How can a binder grip a surface where acidic side chains and exposed backbone lie among hydrophobic groups? It has to cover the greasy parts while giving buried polar groups partners to replace the water they lose. That is the problem posed by this site on an ethanolamine utilization protein from Hypocreomycetidae, and the binder is a 121-residue nanobody. All structures and binding outcomes here are computed, not measured.

The target sequence is: MPFTHKSQAVSKNQPAMDGSTNAFGGDVVSTSDVGSSNPISAGFFRIEKGEPCVFTYEFDEAKYFTEGQCQVEDETGAKVVAKAGDVMLFTKGSTISFSTDTYALAFFCDQRAKL

The starting nanobody is: DVQLVESGGGLVQAGGSLRLSCAASGFTLGSIRNYWGRQAPGKGREWVSDIWGKANVKYYASSVKGRFTISRDNAKNTLYLQMNNLKPEDTALYYCVKVTQVHPFSQEKVWGQGTQVTVSS

Predicted structure:
Amino acid sequence: MPFTHKSQAVSKNQPAMDGSTNAFGGDVVSTSDVGSSNPISAGFFRIEKGEPCVFTYEFDEAKYFTEGQCQVEDETGAKVVAKAGDVMLFTKGSTISFSTDTYALAFFCDQRAKL
Amino acid sequence: DVQLVESGGGLVQAGGSLRLSCAASGFTLGSIRNYWGRQAPGKGREWVSDIWGKANVKYYASSVKGRFTISRDNAKNTLYLQMNNLKPEDTALYYCVKVTQVHPFSQEKVWGQGTQVTVSS
Repeated sequence: MPFTHKSQAVSKNQPAMDGSTNAFGGDVVSTSDVGSSNPISAGFFRIEKGEPCVFTYEFDEAKYFTEGQCQVEDETGAKVVAKAGDVMLFTKGSTISFSTDTYALAFFCDQRAKL
Repeated sequence: DVQLVESGGGLVQAGGSLRLSCAASGFTLGSIRNYWGRQAPGKGREWVSDIWGKANVKYYASSVKGRFTISRDNAKNTLYLQMNNLKPEDTALYYCVKVTQVHPFSQEKVWGQGTQVTVSS
């Protein structure tokens, strides 16, 4: 299984997150599907105006923001506005808030089994 | 036996103020995410204001920003919403919500019973 290809994945893979009215995301590809002992799972995250998406990481994640803008704030109150072209890294044990006045779209890669 | 009990609602004239309280039991407020939501007659539930983390990071819906202030008192295990310059469109059942992360794409929410706020013109 040398590679997996998912054409046009961003337009088809933004399911609503359970318990949210304004956040969308899901895995698109994962090395869980080929039996990796240290899997990665990658997909898309979209957030619209509304309640913040607050998340505590039990794994490392890289995010690449492809569209819009997103306020990203940690539990100490430190924050940035991530924009298209920005990369962010979130480490296991951190709690992060994502929010926006418009929308944001990001590709993520997580060190975890698929969900 | 997680419980959230709201109080402090009532009838108030436009431009007035109310302070809502949410007494929590069965868990400690200061370590998790909590928010105030509301439901106006004939409408769906609307997120209003959020507080989380050890630094009490706070967020507000655009319709209430600058007028409402969320806070919590960890010694009393109580969440508050100070509502100033109230408008008739703020009329709703207000409830507090405990949020628990289940996995990256799923959250569990526990709602209180709510306290009615009615703003007369």

Numbering runs sequentially along each chain and follows no antibody scheme. Substitutions are always in the binder, whose binding loops are CDR1, CDR2 and CDR3. Each mutant is built on the running best, initially the starting design, and compared with it.

In CDR3, His103 rests against target Leu115. Does the p.His103Thr mutant gain or lose affinity?

Neither; predicted affinity is conserved, and histidine stays. Threonine only grazes target Phe55 and Leu115, and binder Ser106 and Gln107 lose hydrogen bonds to target Asp18 and Val54, respectively. The histidine ring seems to contribute little here.

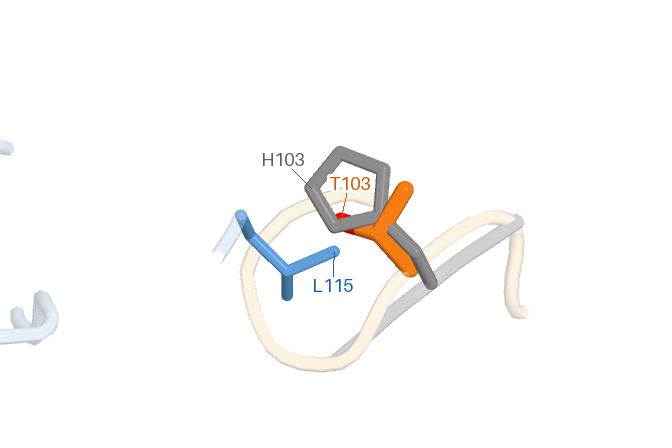
The p.His103Thr substitution beside target Leu115, with the old side chain in gray, the new one in orange and the target in blue. The close-ups each come from a single predicted structure, whose polar contacts are dashed; the text counts only contacts that most of the models share.

Gly53 in CDR2 brushes target Glu75, while Gln107 in CDR3 hydrogen-bonds to the backbone of target Asp18 and Val54. Does p.Gly53Pro + p.Gln107Asp compromise binding?

Yes, severely in the prediction, and the pair is dropped. No reliable bound arrangement emerges. Proline may distort CDR2, or aspartate may repel target Asp18, but the effects cannot be separated.

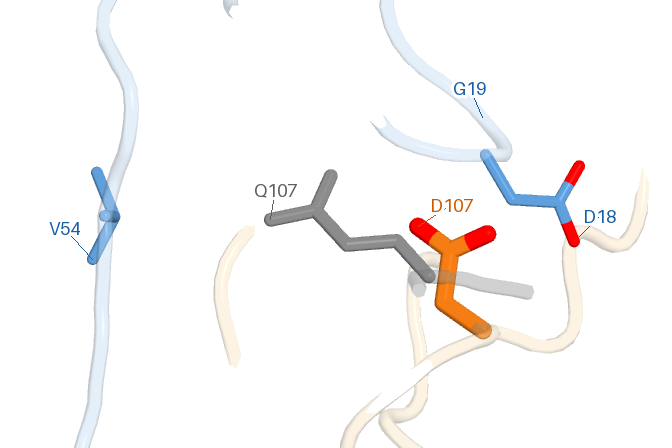
The p.Gln107Asp substitution, laid onto the earlier pose, near target Asp18, Gly19 and Val54.

Phe105 in CDR3 nestles among target Met17, Gly25, Gly26, Phe108 and Leu115, and pairs its backbone with that of target Asp18. Is p.Phe105Leu favourable or unfavourable?

Strongly unfavourable, as computed, so phenylalanine stays. The mutant cannot be placed on the target with confidence. Leucine is hydrophobic too, which suggests that this pocket needs the size and flat shape of the ring.

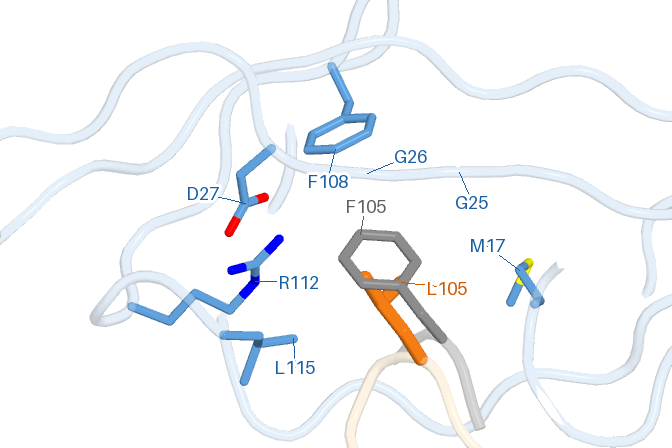
The p.Phe105Leu substitution among target Met17, Gly25, Gly26, Phe108 and Leu115.

Val57 in CDR2 touches target Glu73, and Pro104 in CDR3 lies against target Phe55, Phe59, Arg112 and Leu115. How would a version carrying p.Val57Ile + p.Pro104Ser compare?

Its predicted affinity is higher, and it becomes the running best. Ile57 reaches target Glu75 as well as Glu73, Ser104 keeps only target Phe55, and binder Gln107 loses its bond to target Val54. The larger isoleucine or a more flexible CDR3 might help, but the contacts do not clearly explain the gain.

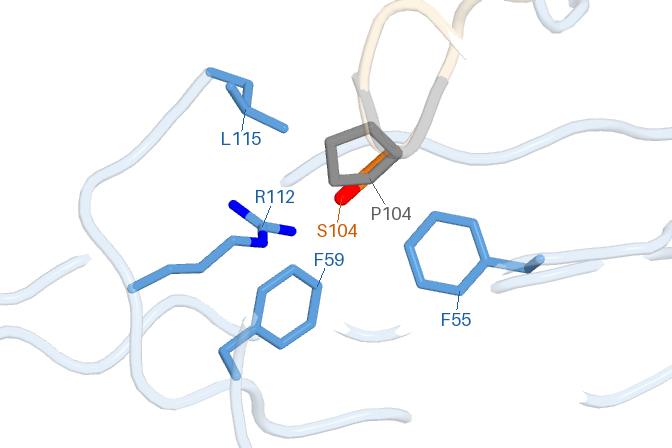
The p.Pro104Ser substitution beside target Phe55, Phe59, Arg112 and Leu115.

Tyr35 in CDR1 skims target Glu51, and the pocket around binder Phe105 now also includes target Asp27 and Arg112. Does p.Tyr35Phe + p.Phe105Arg hold on more tightly?

Seemingly not; its modelled grip loosens, and neither change is kept. Phe35 makes no lasting contact. Arg105 hydrogen-bonds to the backbone of target Gly25 but gives up packing against target Asp27, Phe108 and Arg112. A charged, flexible chain is probably a poor replacement for the ring, though position 35 may share the blame.

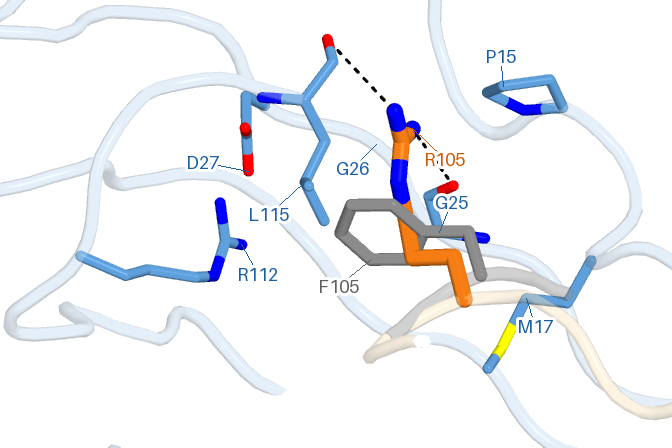
The p.Phe105Arg substitution among target Met17, Gly25, Gly26, Asp27, Arg112 and Leu115.

Binder His103 still leans on target Leu115, and binder Phe105 fills its pocket. Does p.His103Thr + p.Phe105Tyr give the target a stronger partner?

No, a far weaker one is predicted, and it is discarded. Thr103 has no steady contact. Tyr105 touches target Arg112 and Leu115, hydrogen-bonding to the former, but loses the rest of the pocket and the backbone bond to target Asp18. Since p.His103Thr alone looks neutral, the likelier culprit is the added hydroxyl, which may not fit the pocket.

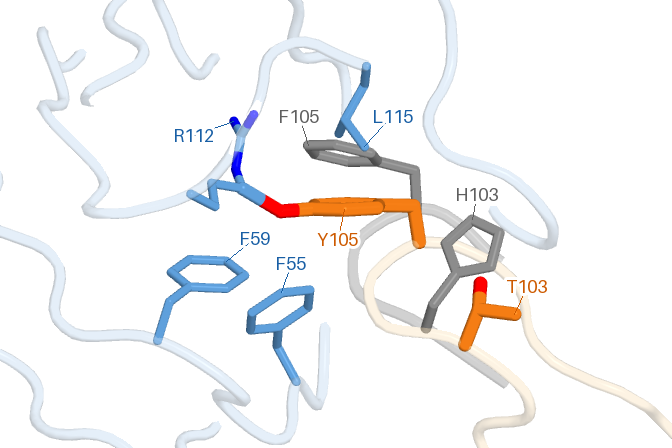
The p.His103Thr + p.Phe105Tyr pair near target Phe55, Phe59, Arg112 and Leu115, with the old binder laid onto the new pose.

In CDR2, Trp52 spans target Val54, Asp74, Glu75, Thr95 and Ser97, while Ile57 meets target Glu73 and Glu75. Does p.Trp52Phe + p.Ile57Val gain or lose affinity?

Neither; computed affinity is about the same, and the running best stands. Phe52 covers the same patch plus target Ile96, so a smaller ring appears adequate in this setting. Val57 loses target Glu75, but binder Ala55 gains a backbone bond to that residue, perhaps compensating.

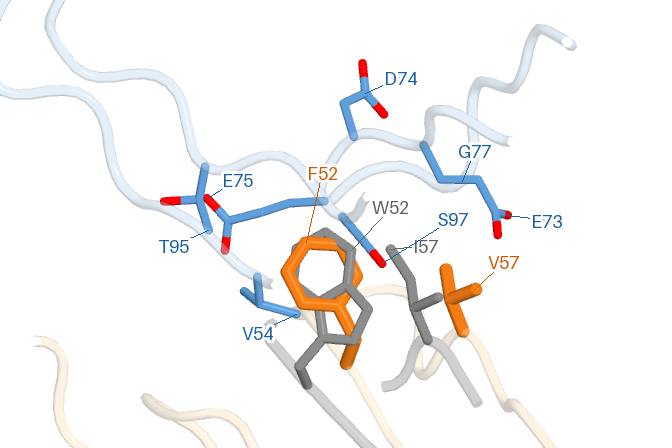
The p.Trp52Phe + p.Ile57Val pair against target Val54, Glu73, Glu75, Thr95 and Ser97.

In CDR3, His103 contacts target Leu115 and Ser104 contacts target Phe55. Does p.His103Asn + p.Ser104Pro compromise binding?

No, it is predicted to match the running best, which is retained. Asn103 keeps target Leu115, and proline recovers target Phe59, Arg112 and Leu115. Both serine and proline seem acceptable at 104, and wider contact need not mean better predicted binding.

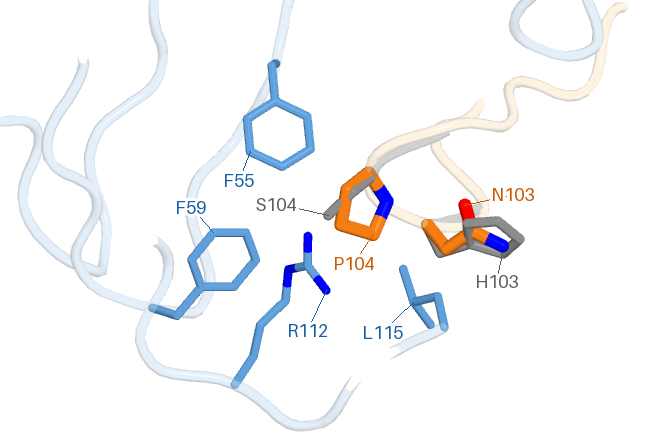
The p.His103Asn + p.Ser104Pro pair beside target Phe55, Phe59, Arg112 and Leu115.

In CDR2, Lys54 has no persistent target contact, and Ala55 only just reaches target Glu75. Is p.Lys54Pro + p.Ala55Asn favourable or unfavourable?

Favourable, by prediction, and both are carried forward. Asn55 hydrogen-bonds to the backbone of target Glu75, which Pro54 touches lightly. The amide suits exposed backbone and proline may steady the loop, so either could be responsible.

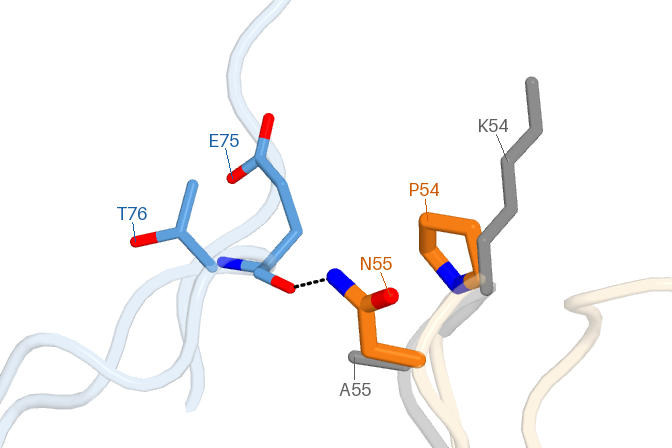
The p.Lys54Pro + p.Ala55Asn pair next to target Glu75 and Thr76.

Binder Trp52 covers its broad patch, while Tyr59, also in CDR2, lies on target Pro52 and hydrogen-bonds to target Glu73 and Ser97. How would a binder differing only by p.Trp52Thr + p.Tyr59Asn compare?

Much lower affinity is expected, and it is set aside. No dependable complex is found. The short polar side chains probably cannot cover the target's strands as the rings do.

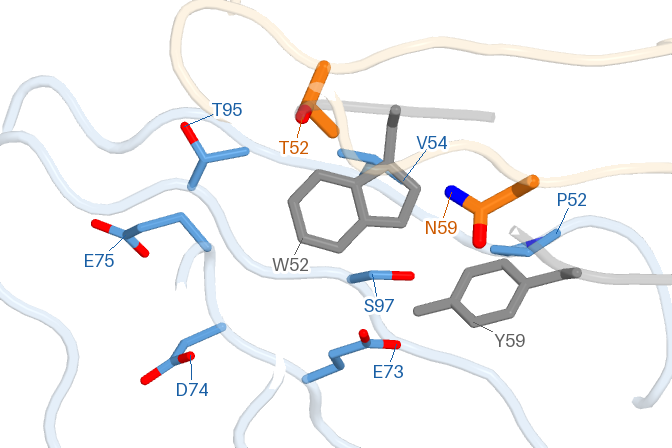
The p.Trp52Thr + p.Tyr59Asn pair with target Pro52, Val54, Glu73, Thr95 and Ser97.

Binder Tyr35 remains at the edge of target Glu51, and binder Phe105 sits in its pocket by target Met17 and Phe108. Does p.Tyr35Lys + p.Phe105Tyr grip more tightly?

Seemingly not; the modelled grip is far looser, and the pair is rejected. Lys35 forms a salt bridge with target Glu51, but binder Asp50 ends up near that same negative charge. Tyr105 shifts to lie on target Met17, Phe55 and Leu115, and both it and binder Gln107 lose their backbone bonds to target Asp18. Tyrosine again appears to unseat CDR3, although it is not tested alone.

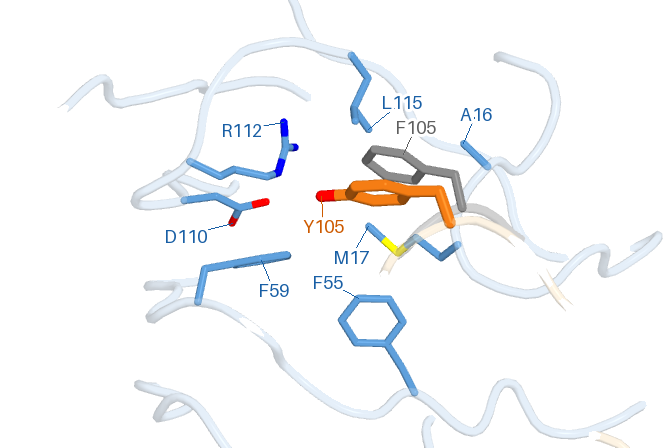
The p.Phe105Tyr substitution near target Met17, Phe55 and Leu115, with the old binder laid onto the new pose.

The indole of binder Trp52 lies across target Val54, Asp74, Glu75, Thr95 and Ser97. Does p.Trp52Gly make a stronger partner?

No, the computation gives a much weaker one, and tryptophan stays. There is no trustworthy pose to inspect. Removing the side chain presumably leaves a gap and may also slacken CDR2.

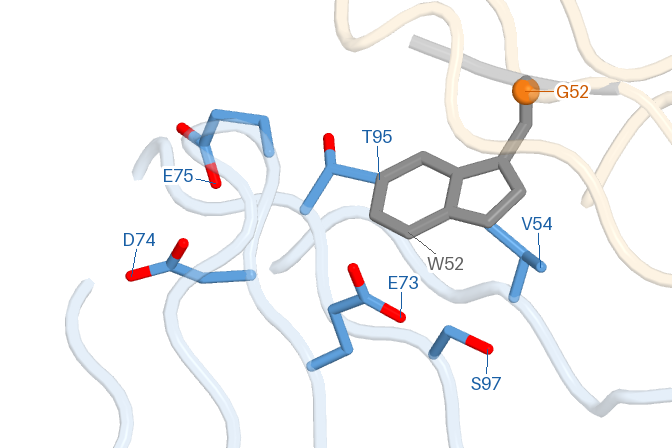
The p.Trp52Gly substitution, laid onto the earlier pose, with target Val54, Asp74, Glu75, Thr95 and Ser97.

With binder Trp52 on that patch and binder Asn55 bonded to the backbone of target Glu75, does p.Trp52Tyr + p.Asn55Ile gain or lose affinity?

It loses predicted affinity and is not kept. Tyr52 holds target Val54, Thr95 and Ser97 but not Asp74 or Glu75, and Ile55 trades the hydrogen bond for contact with target Thr76. Both changes let go of target Glu75, which may explain the decline.

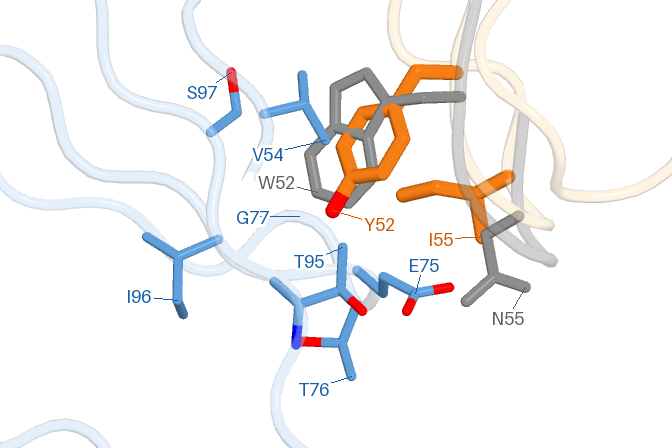
The p.Trp52Tyr + p.Asn55Ile pair beside target Val54, Glu75, Thr76, Thr95 and Ser97.

Binder Trp52 reaches from target Val54 to Asp74 and Glu75, and binder His103 touches target Leu115. Does p.Trp52Phe + p.His103Thr compromise binding?

Yes, predicted binding suffers, so the running best is unchanged. Phe52 loses target Asp74, Thr103 makes only glancing contacts, and binder Ser106 loses its hydrogen bond to target Asp18. Each substitution appears in an earlier neutral mutant, so small costs may add up, or the altered CDR2 may suit phenylalanine less well.

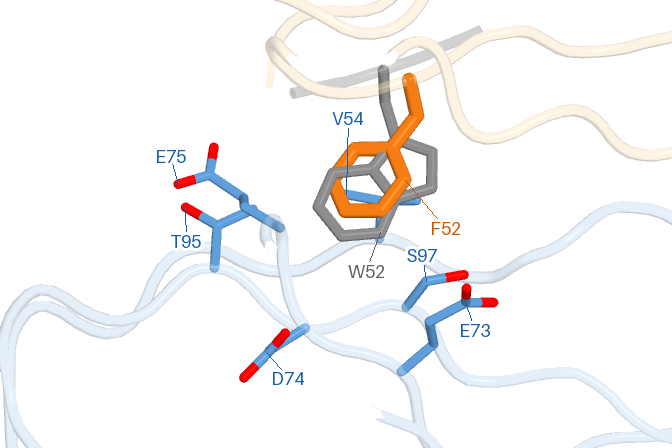
The p.Trp52Phe substitution against target Val54, Asp74, Glu75, Thr95 and Ser97.

Gln107 in CDR3 now holds the target only through a backbone bond to Asp18. Is p.Gln107Phe favourable or unfavourable?

It is computed to be favourable and joins the running best. Phe107 keeps that bond and settles against target Met17, Gly19 and Cys53. Sulfur-containing side chains and an exposed glycine suit an aromatic face, so the gain probably comes from burying nonpolar surface.

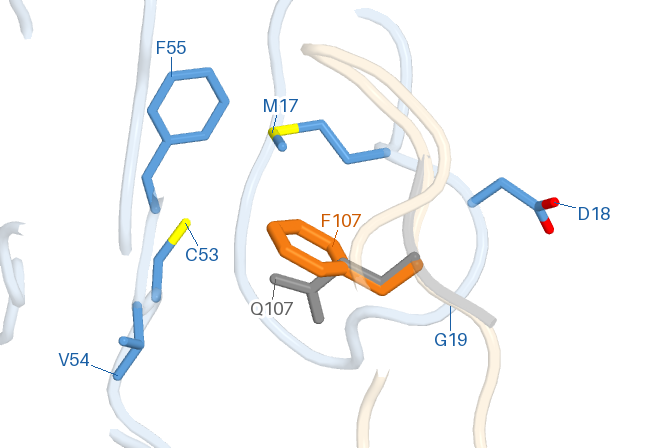
The p.Gln107Phe substitution among target Met17, Asp18, Gly19 and Cys53.

Binder Tyr35 hardly meets target Glu51, while binder Ser104 touches target Phe55 and now hydrogen-bonds to target Arg112. How would a version with p.Tyr35Ile + p.Ser104Tyr compare?

Its predicted affinity is lower, and it is left behind. Ile35 presses on target Glu51. Tyr104 contacts target Phe55, Phe59 and Phe108 and hydrogen-bonds to target Glu61 and Lys63 instead of Arg112. Meanwhile binder Asp50, Pro54 and Phe107 lose packing, hinting that the bulky tyrosine may nudge the binder out of place.

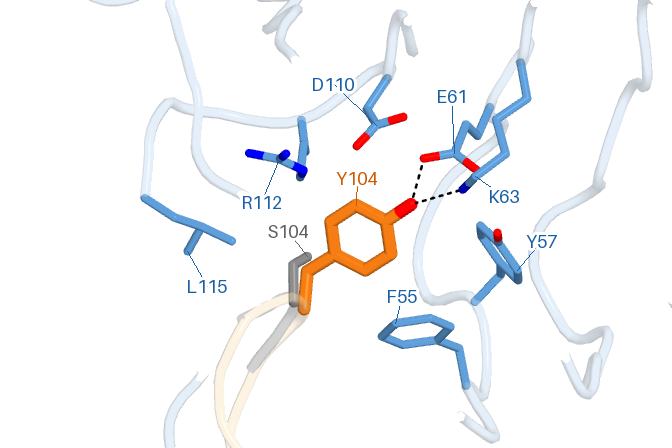
The p.Ser104Tyr substitution near target Phe55, Glu61, Lys63 and Arg112.

Arg33 in CDR1 forms a salt bridge with target Glu51, bonds to the backbone of target Pro52 and touches target Val54. Binder Ile57 rests on target Glu73 and Glu75. Does p.Arg33Phe + p.Ile57Asn hold on more tightly?

Seemingly not; its computed hold weakens, and it is not adopted. Phe33 keeps only target Val54, and Asn57 exchanges target Glu75 for a bond to the backbone of target Asp74. Binder Tyr35 gains a hydrogen bond to target Glu51, but binder Tyr59 loses target Ser97. The missing salt bridge is a plausible cause, though not an isolated one.

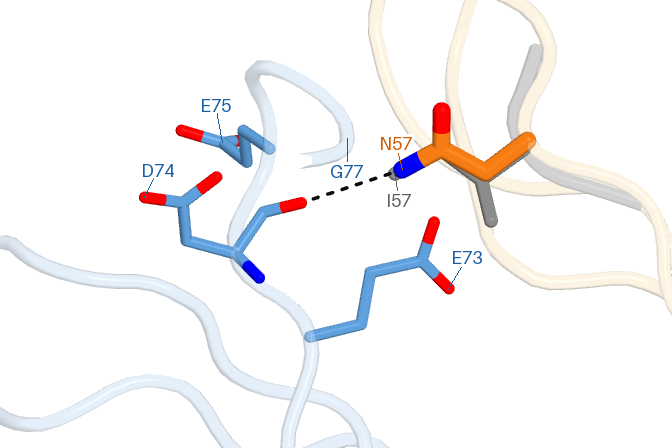
The p.Ile57Asn substitution beside target Glu73, Asp74, Glu75 and Gly77.

Which design comes out best overall?

It carries p.Lys54Pro + p.Ala55Asn + p.Val57Ile + p.Pro104Ser + p.Gln107Phe. It is predicted to bind far better than the start, with a confidently modelled interface.

Its sequence is: DVQLVESGGGLVQAGGSLRLSCAASGFTLGSIRNYWGRQAPGKGREWVSDIWGPNNIKYYASSVKGRFTISRDNAKNTLYLQMNNLKPEDTALYYCVKVTQVHSFSFEKVWGQGTQVTVSS

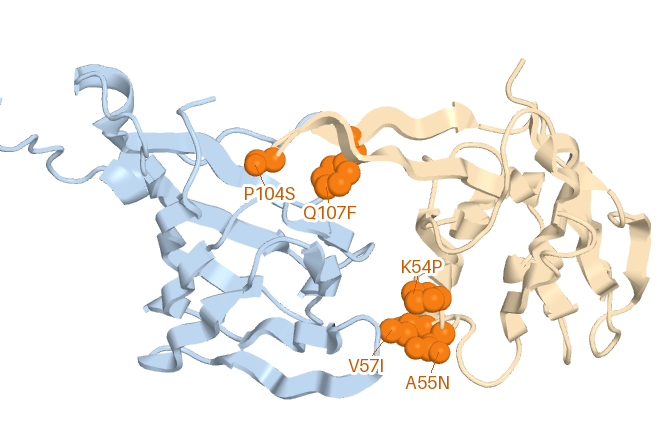
The whole final complex, with the target in pale blue, the binder in pale orange and side chains that differ from the start as orange spheres.

What does this target want from a binder?

The predictions favour well-fitted aromatic rings surrounded by hydrogen bonds, often to target backbone. In CDR3 that means Phe105 in the pocket by target Met17, Phe108 and Leu115, and Phe107 against target Met17 and Cys53, both pairing their backbones with target Asp18. In CDR2 it means a large ring at 52, most dependably tryptophan, with Tyr59 bonded to target Glu73 and Ser97. Binder Pro54 with Asn55, and Ile57 with Ser104, are favoured as pairs. The best design also keeps the positive charges of Arg33 and Lys109 at target Glu51, with framework Trp47 alongside, although none of these is tested alone.

Binder position 103 is fairly tolerant, and 104 seems to prefer a compact residue. The predictions argue against leucine, arginine or tyrosine at 105, small side chains at 52, and proline at 53 combined with aspartate at 107. They also warn against gaining a salt bridge or hydrogen bond at the cost of dislodging the rings.